User: The target is a DUF547 domain-containing protein from Bacteroidota, possibly just one domain of it.

Target sequence: MKVQILLACILLFNLSCGASDLGALGSSAPSHELFDQLLKKHVTKDGMVDYQGFIKDKAILNQYCDLLSKNAPDRKSWSEAEQLAYWINAYNAFTIKLIVDNYPVKSIQDLHPKIKIPLINTVWHIKFFQIGGQDASLDEIEHKILRKEFEEPRIHFAINCASYSCPPLLNEAFVPAKLDAQLDKVAIAFINDPKRNKISKDKVEISKIFSWFKGDFTKNGNIIDYLNQYSKVKINTKAKVSHLDYDWSLNEK

Starting minibinder: MKEKLYEVLEEYKKLALIAAGNDKEEKRELMKVYRKVKEAVEKGKSKEEIIEAVEDSTEEAQNALNEEGINIIILYDSFEQKIKKVLA

Folding the sequences together gives this model.
């Protein structure tokens, strides 16, 4: 009895002390096939979303979200690719779920909490889902996990906030085996998308995400150096840089 | 025009203080944005120069804070759009 109580206390203490944030011990990476099927069915090649199609398939969407919730990443045993794919798909799936559950909306910003003090609790700070039995928010996934635990600027082209000016939602799920190629694909597609970035040799008018997250893109050079890794047009090192207005309207088909 | 710009600046200041709460570093960086844009307006800078002051100062604050959340992004975008609307 004393040894079992002590072992239980050690296990509970280790789980409490060993967990830094959202996650689990001993979990297995879930399949993303259900989400892949939904994205192929309801997202256009240019990343516009048929939210009414997702509503019709809400049971499948919820089944996938439940799979994510029950199979949180184990940071010790999962590969980096498994963890990244999970968190990117989780951000996108729960964002879609948020829109589906509140449809119709004109913008994700219409879903901000009704509070007296603006900007303290945004829609991204609402803990409306669970990961590994812990309440979680979209802001936590993006800013405390994706941006903090991974040195991977391409996450900014992979996650979609349901807005027109967001990088287009990829019409397939991110998977560990394809992750690097998928991240390059969305980076190339976004940077060269004339709807979001106007790039010429001597002038670039680029998305606000390059301003908001500039530190993530400039660890190994300036923004022009980063863009030149993916841009079809070679940008002059002295090119003028400015940013386009950001359209928060729903990315609906 | 100047009066409407000051109204937008004072709204930004109010929201920035709310967003920072008790975080002294965040408050300091968000107030640098306010001061730089206010200075450009007070000096009678051009429309393009005032917009540049907004964009440059918000970018500098984002980099200095190593930004942790989206509420600050929304604050900056709203501020910029309101300034642009007044100057339109």
């Amino acid at each position: 009895m004393k040894v079992q109580i002590l072992l239980a206390c050690i296990l509970l203490f280790n789980l409490s002390c060993g967990a830094s944030d959202l996650g689990a011990l001993g979990s297995s990476a879930p399949s993303h096939e259900l989400f892949d099927q939904l994205l192929k069915k309801h997202v256009t090649k240019d990343g516009m979303v048929d939210y009414q199609g997702f509503i019709k398939d809400k049971a499948i969407l919820n089944q996938y979200c439940d799979l994510l919730s029950k199979n949180a990443p184990d940071r010790k045993s999962w590969s980096e690719a498994e963890q990244l794919a999970y968190w990117i798909n989780a951000y996108n799936a729960f964002t879609i779920k948020l829109i589906v559950d509140n449809y119709p909306v004109k913008s994700i910003q219409d879903l901000h909490p009704k509070i007296k003090i603006p900007l303290i609790n945004t829609v991204w700070h609402i803990k409306f889902f669970q990961i590994g039995g812990q309440d979680a928010s979209l802001d936590e996934i993006e800013h405390k996990i994706l941006r903090k635990e991974f040195e991977e600027p391409r996450i900014h082209f992979a996650i979609n906030c349901a807005s027109y000016s967001c990088p287009p939602l990829l019409n397939e799920a991110f998977v560990p085996a394809k992750l690097d190629a998928q991240l390059d694909k969305v980076a190339i597609a976004f940077i060269n998308d004339p709807k979001r970035n106007k790039i010429s040799k001597d002038k670039v008018e680029i998305s606000k995400i390059f301003s908001w997250f500039k530190g993530d893109f400039t660890k190994n050079g300036n923004i022009i150096d980063y863009l030149n890794q993916y841009s079809k047009v070679k940008i002059n090192t002295k090119a003028k840089v400015s940013h386009l207005d950001y359209d928060w309207s729903l990315n609906e088909k | 025009m100047k009066e409407k710009l000051y109204e937008v600046l004072e709204e930004y200041k109010k929201l920035a203080l709310i967003a920072a709460g008790n975080d002294k570093e965040e408050k300091r960086e968000l107030m640098k944005v306010y001061r730089k844009v206010k200075e450009a307006v007070e000096k009678g800078k051009s429309k393009e120069e005032i917009i540049e002051a907004v964009e440059d100062s918000t970018e500098e604050a984002q980099n200095a804070l190593n930004e942790e959340g989206i509420n600050i992004i929304i604050l900056y975008d709203s501020f910029e759009q309101k300034i642009k609307k007044v100057l339109a």

How does this design sit?

Advisor: Structures and outcomes here are all computed, with no experimental measurement behind them. Binder helix 4 lays I73 against target W212 and F213, and I74 against target L119, T122 and W124. Farther along, its charged residues meet target K208 and D245. Binder helix 1 rests on target P118, L119 and I120, while helix 3 reaches target W212 and K214.

User: Binder N63, in helix 3, grazes target K214 and G215. What does N63D do?

Advisor: Predicted affinity holds about level, so the starting design remains the current lead. The aspartate forms a salt bridge with target K214, but binder Q62 loses its hydrogen bond to the target W212 backbone, perhaps cancelling the gain.

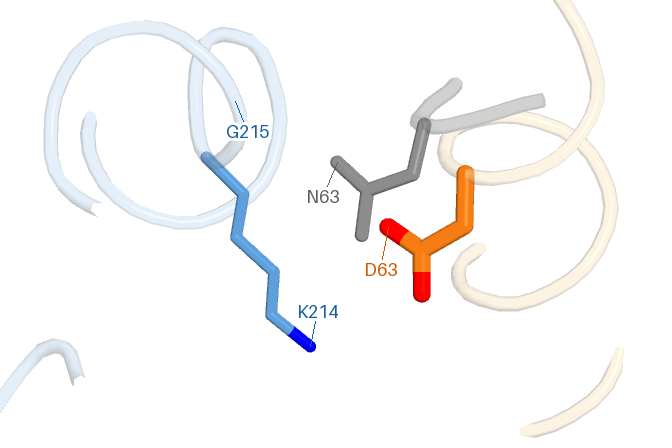
N63D beside target K214 and G215, with the old side chain gray, the new one orange and target residues blue. These views use one predicted model apiece and draw its polar contacts as dashes; a bond that most other predictions lack is treated as absent in the text.

User: What about L15M? That helix 1 leucine packs against target P118 and L119.

Advisor: The calculation has no real preference. Methionine makes no lasting target contact, suggesting that the leucine's packing contributes little.

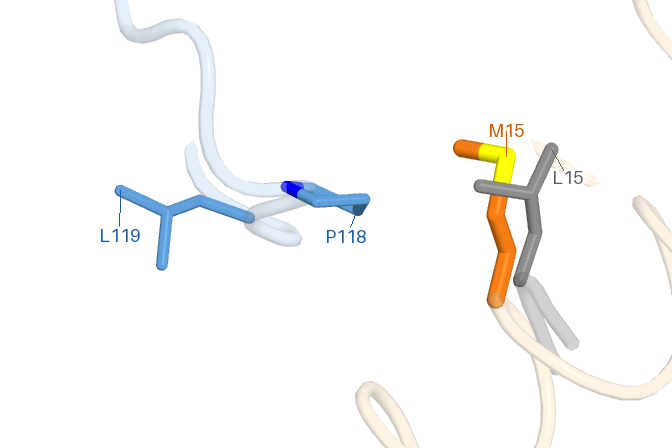
L15M with target P118 and L119.

User: Binder E80, in helix 4, pairs with target K208 but lies near the like-charged target D245. How does E80Y fare?

Advisor: Predicted affinity falls sharply, and no reliable pose emerges. Losing the salt bridge and adding a bulky ring probably outweigh any relief from repulsion.

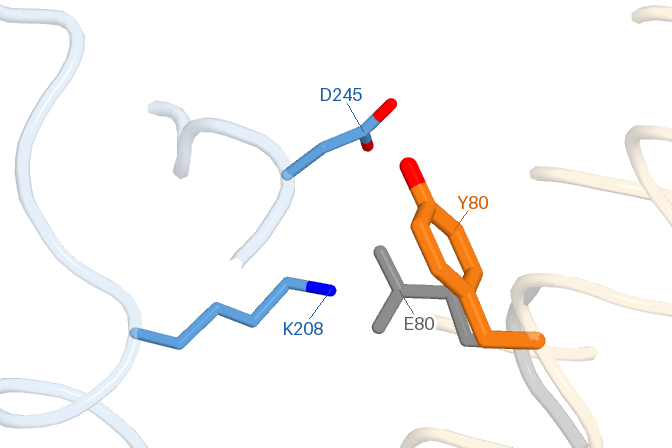
E80Y with target K208 and D245.

User: And N71S? This binder loop residue hydrogen-bonds to the target L119 backbone and touches both L119 and H125.

Advisor: Predicted affinity barely moves. Serine keeps both interactions with target L119 and gives up target H125, which seems dispensable.

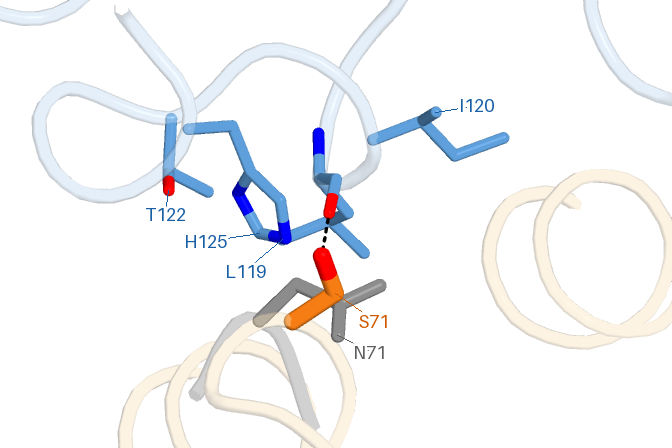
N71S with target L119, I120, T122 and H125.

User: What does N63Q make of the asparagine's light contact with target K214 and G215?

Advisor: This mutant is about as good a predicted binder as the current lead. Glutamine only brushes target K214 and T218, so this peripheral position appears to accept different polar side chains.

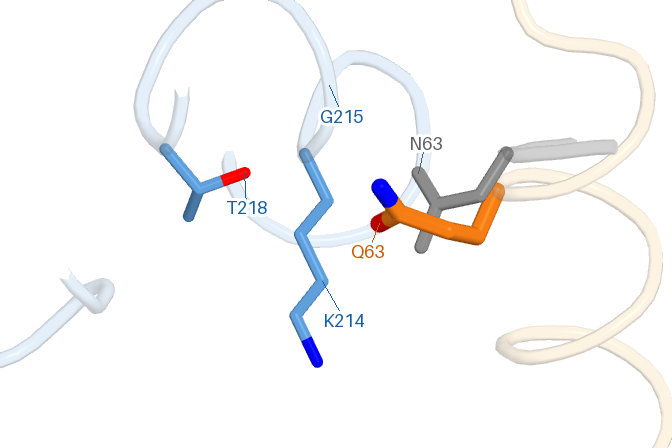
N63Q with target K214, G215 and T218.

User: Binder I74 nestles against target L119, T122 and W124. What happens with I74F?

Advisor: It is strongly disfavored by the calculation, with no dependable placement on the target. Both side chains are hydrophobic, so shape is the likely problem: a rigid ring may not fit where isoleucine does.

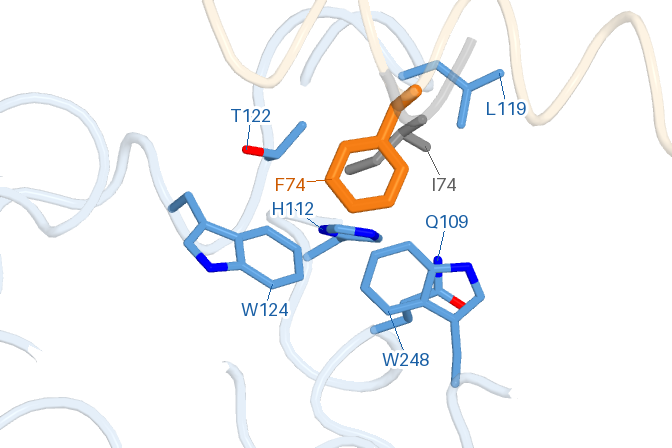
I74F with target Q109, H112, L119, T122, W124 and W248.

User: And D77L? That helix 4 aspartate lies against target W212 and hydrogen-bonds to target W248.

Advisor: The edit is expected to reduce affinity greatly, and the pose becomes uncertain. Leucine might seem suited to tryptophans, but it cannot accept the hydrogen bond that probably helps position this helix.

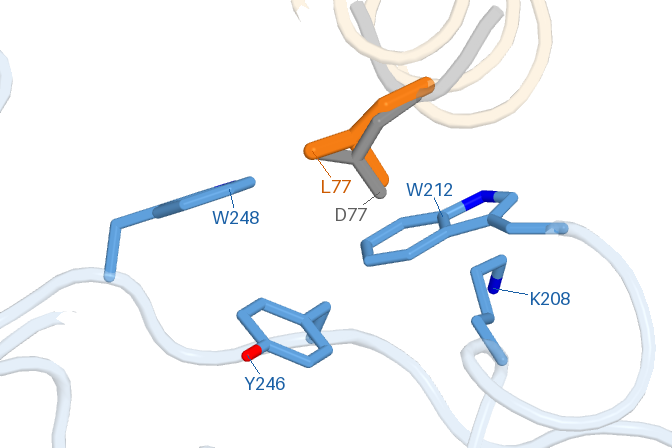
D77L with target K208, W212, Y246 and W248.

User: How about N63L/N66E/I73Y? Binder N63 skims target K214 and G215, N66 has no stable contact, and I73 packs against target W212 and F213.

Advisor: This is a much poorer predicted binder, lacking a trustworthy pose. Tyrosine could crowd the target's aromatic pair, but the three edits cannot be judged separately.

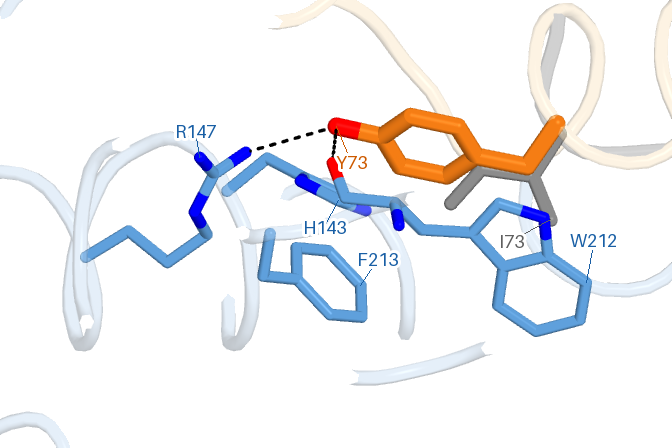
I73Y, one of the combined edits, with target H143, R147, W212 and F213.

User: Binder I72, in the loop before helix 4, has no steady target contact. What does I72L do?

Advisor: Predicted affinity rises, and this mutant becomes the current lead. Leucine makes no steady contact either, so the contacts do not explain the gain. It may help the loop settle between its interface neighbors.

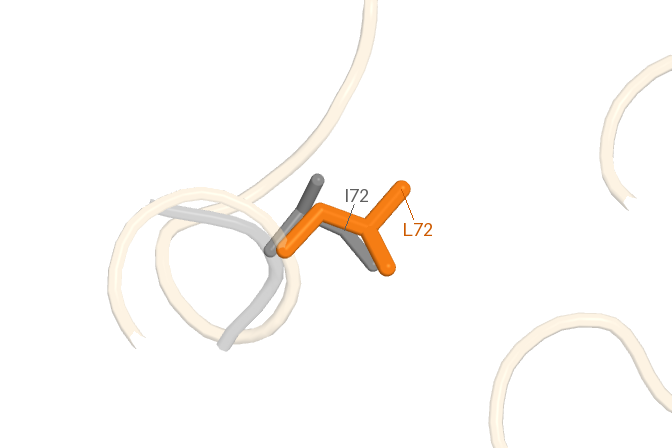
I72L, with no target residue close enough to draw.

User: Binder A19, in helix 1, also lacks a stable contact. What about A19V?

Advisor: The calculation disfavors it. Valine reaches target L119, but binder E55 now lies near the like-charged target D245. That repulsion, or a branched side chain's poorer fit in a helix, may outweigh the added packing.

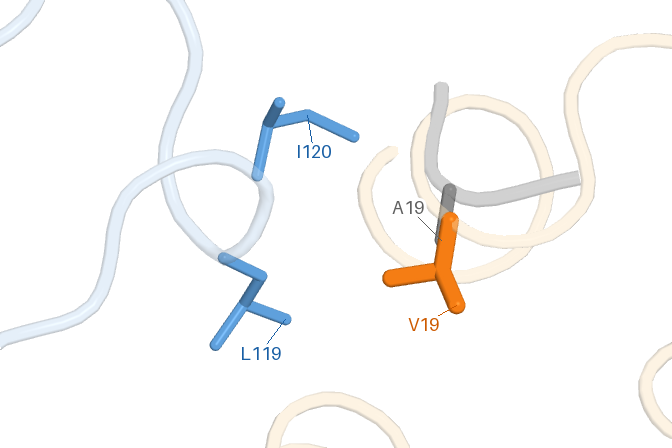
A19V with target L119 and I120.

User: And A19I/E59D/K84R? Binder A19 makes no lasting contact, E59 packs and pairs with target K214, and K84 pairs with target D245 near the like-charged target K208.

Advisor: Predicted affinity falls steeply, leaving no credible pose. The charges are preserved, so size or reach may matter. Isoleucine could share valine's difficulty at position 19, though this mutant isolates no cause.

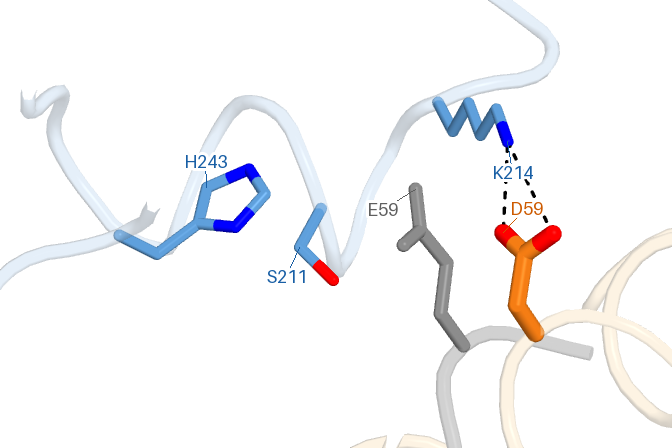
E59D, from A19I/E59D/K84R, with target S211, K214 and H243.

User: What about E59D/N66S/E80D? In the current lead, binder E59 pairs with target K214, N66 has a backbone hydrogen bond to target R147, and E80 pairs with target K208 near D245.

Advisor: It is a poorer predicted binder. Both salt bridges survive, as does the nearby like charge, and binder D77 gains a bridge to target K208. However, position 59 stops packing against target K214 and position 66 loses its bond. Shorter side chains may fit less snugly, but no single edit can be blamed.

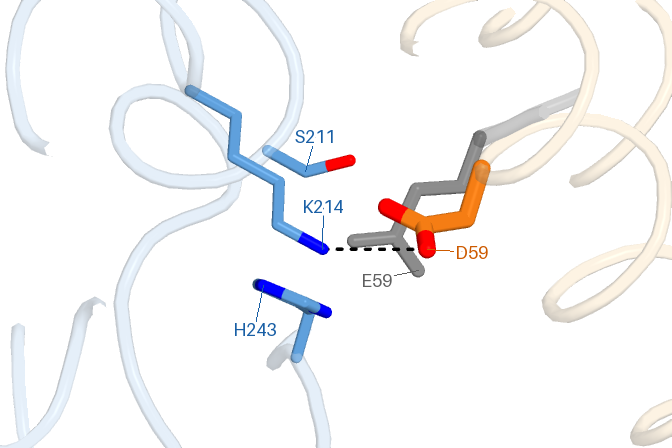
E59D, from E59D/N66S/E80D, with target S211, K214 and H243.

User: Binder Q81, in helix 4, now only grazes target D245. How does Q81L fare?

Advisor: It is expected to reduce affinity. Leucine packs against target D245, probably shielding that charge from water without offering a polar partner.

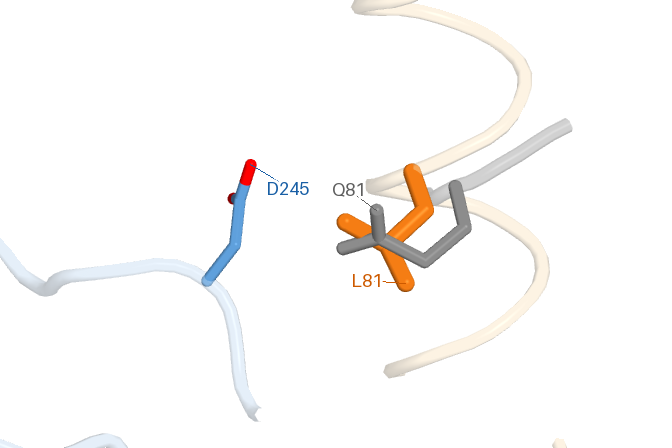
Q81L with target D245.

User: And I70L? This binder loop residue rests on target W124 and makes a backbone hydrogen bond to target D139.

Advisor: Predicted affinity falls. Leucine keeps both interactions, so the contacts leave this unexplained. Isoleucine's branching may suit the loop better.

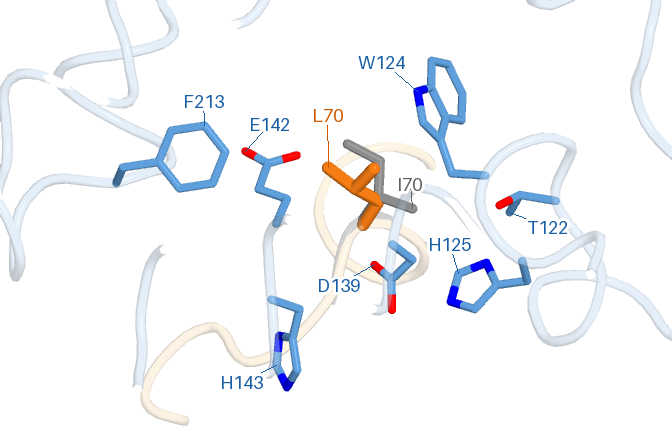
I70L with target T122, W124, H125, D139, E142, H143 and F213.

User: Binder M31, in helix 2, has no lasting target contact. What does M31L do?

Advisor: It is expected to enhance affinity, and joins I72L in the current lead. Leucine also stays off the target, so any benefit is presumably indirect, perhaps through the binder's own packing.

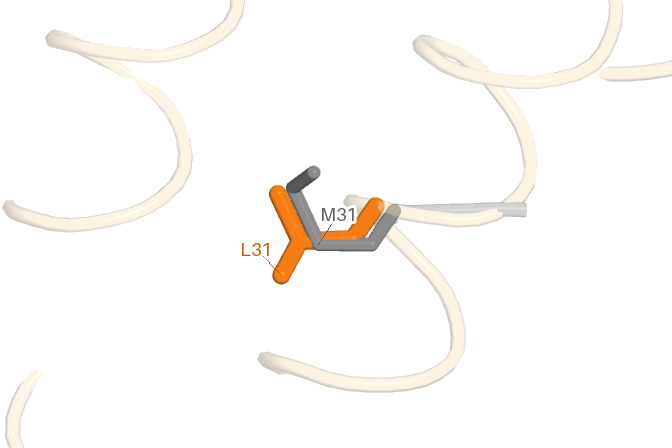
M31L, with no target residue near enough to show.

User: What about K45E/E68R/Q81K? Binder K45 is in a loop with no steady contact, E68 in helix 3 pairs with target K148, and Q81 brushes target D245.

Advisor: This mutant is strongly favored by the calculation and becomes the current lead. The pose shifts. Binder E45 and R68 make no steady contacts, while K81 hydrogen-bonds to the target Y246 backbone. Binder L15 moves from target L119 to I120, where A19 joins it, and binder E59 gains a hydrogen bond to target S211. Binder I70 lets go of target W124 and D139. The new seating may explain the gain, but no edit can be credited alone.

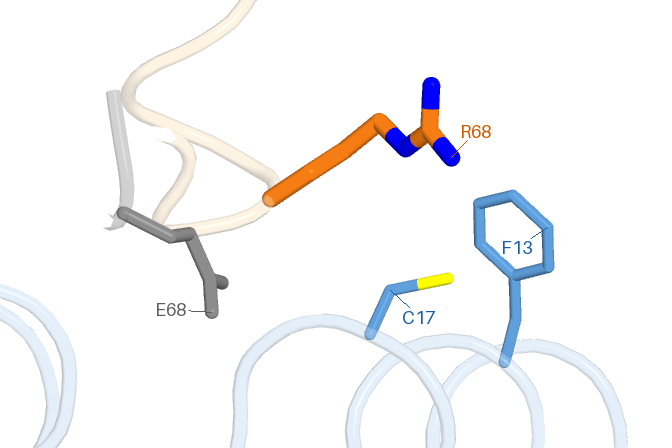
E68R with target F13 and C17, the old binder laid onto the new pose.

User: Which design is best overall?

Advisor: The one carrying M31L/K45E/E68R/I72L/Q81K. It is a far better predicted binder than the start, and its interface is modelled with confidence.

Final sequence: MKEKLYEVLEEYKKLALIAAGNDKEEKRELLKVYRKVKEAVEKGESKEEIIEAVEDSTEEAQNALNERGINLIILYDSFEKKIKKVLA

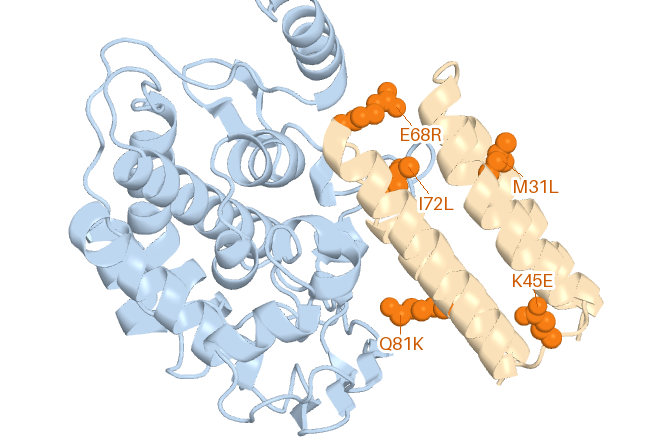
The whole final complex, target pale blue and binder pale orange, with side chains that differ from the start as orange spheres.

User: What does this target want from a binder?

Advisor: The predictions favor a hydrophobic center with polar partners around it. Binder I73 meets target W212, F213 and W248, and I74 meets target L119, T122, W124 and W248. Isoleucine suits both, although only position 74 is tested alone. Binder L15, I18 and A19 cover target I120.

Around that center, the calculation favors a hydrogen-bond acceptor at binder 77 for target W248 and an acid at 80 for target K208. The best design also pairs binder E59 with target K214, K84 with target D245, and K81 with the target Y246 backbone. Binder 63 and 71 tolerate the polar swaps tried in the earlier pose, though both make new hydrogen bonds in the final one. Leucine is favored at binder 31 and 72, without direct contact.

The predictions argue against aromatic rings at binder 74 or 80, leucine at 70, 77 or 81, and valine at 19, even where the new side chain adds a contact.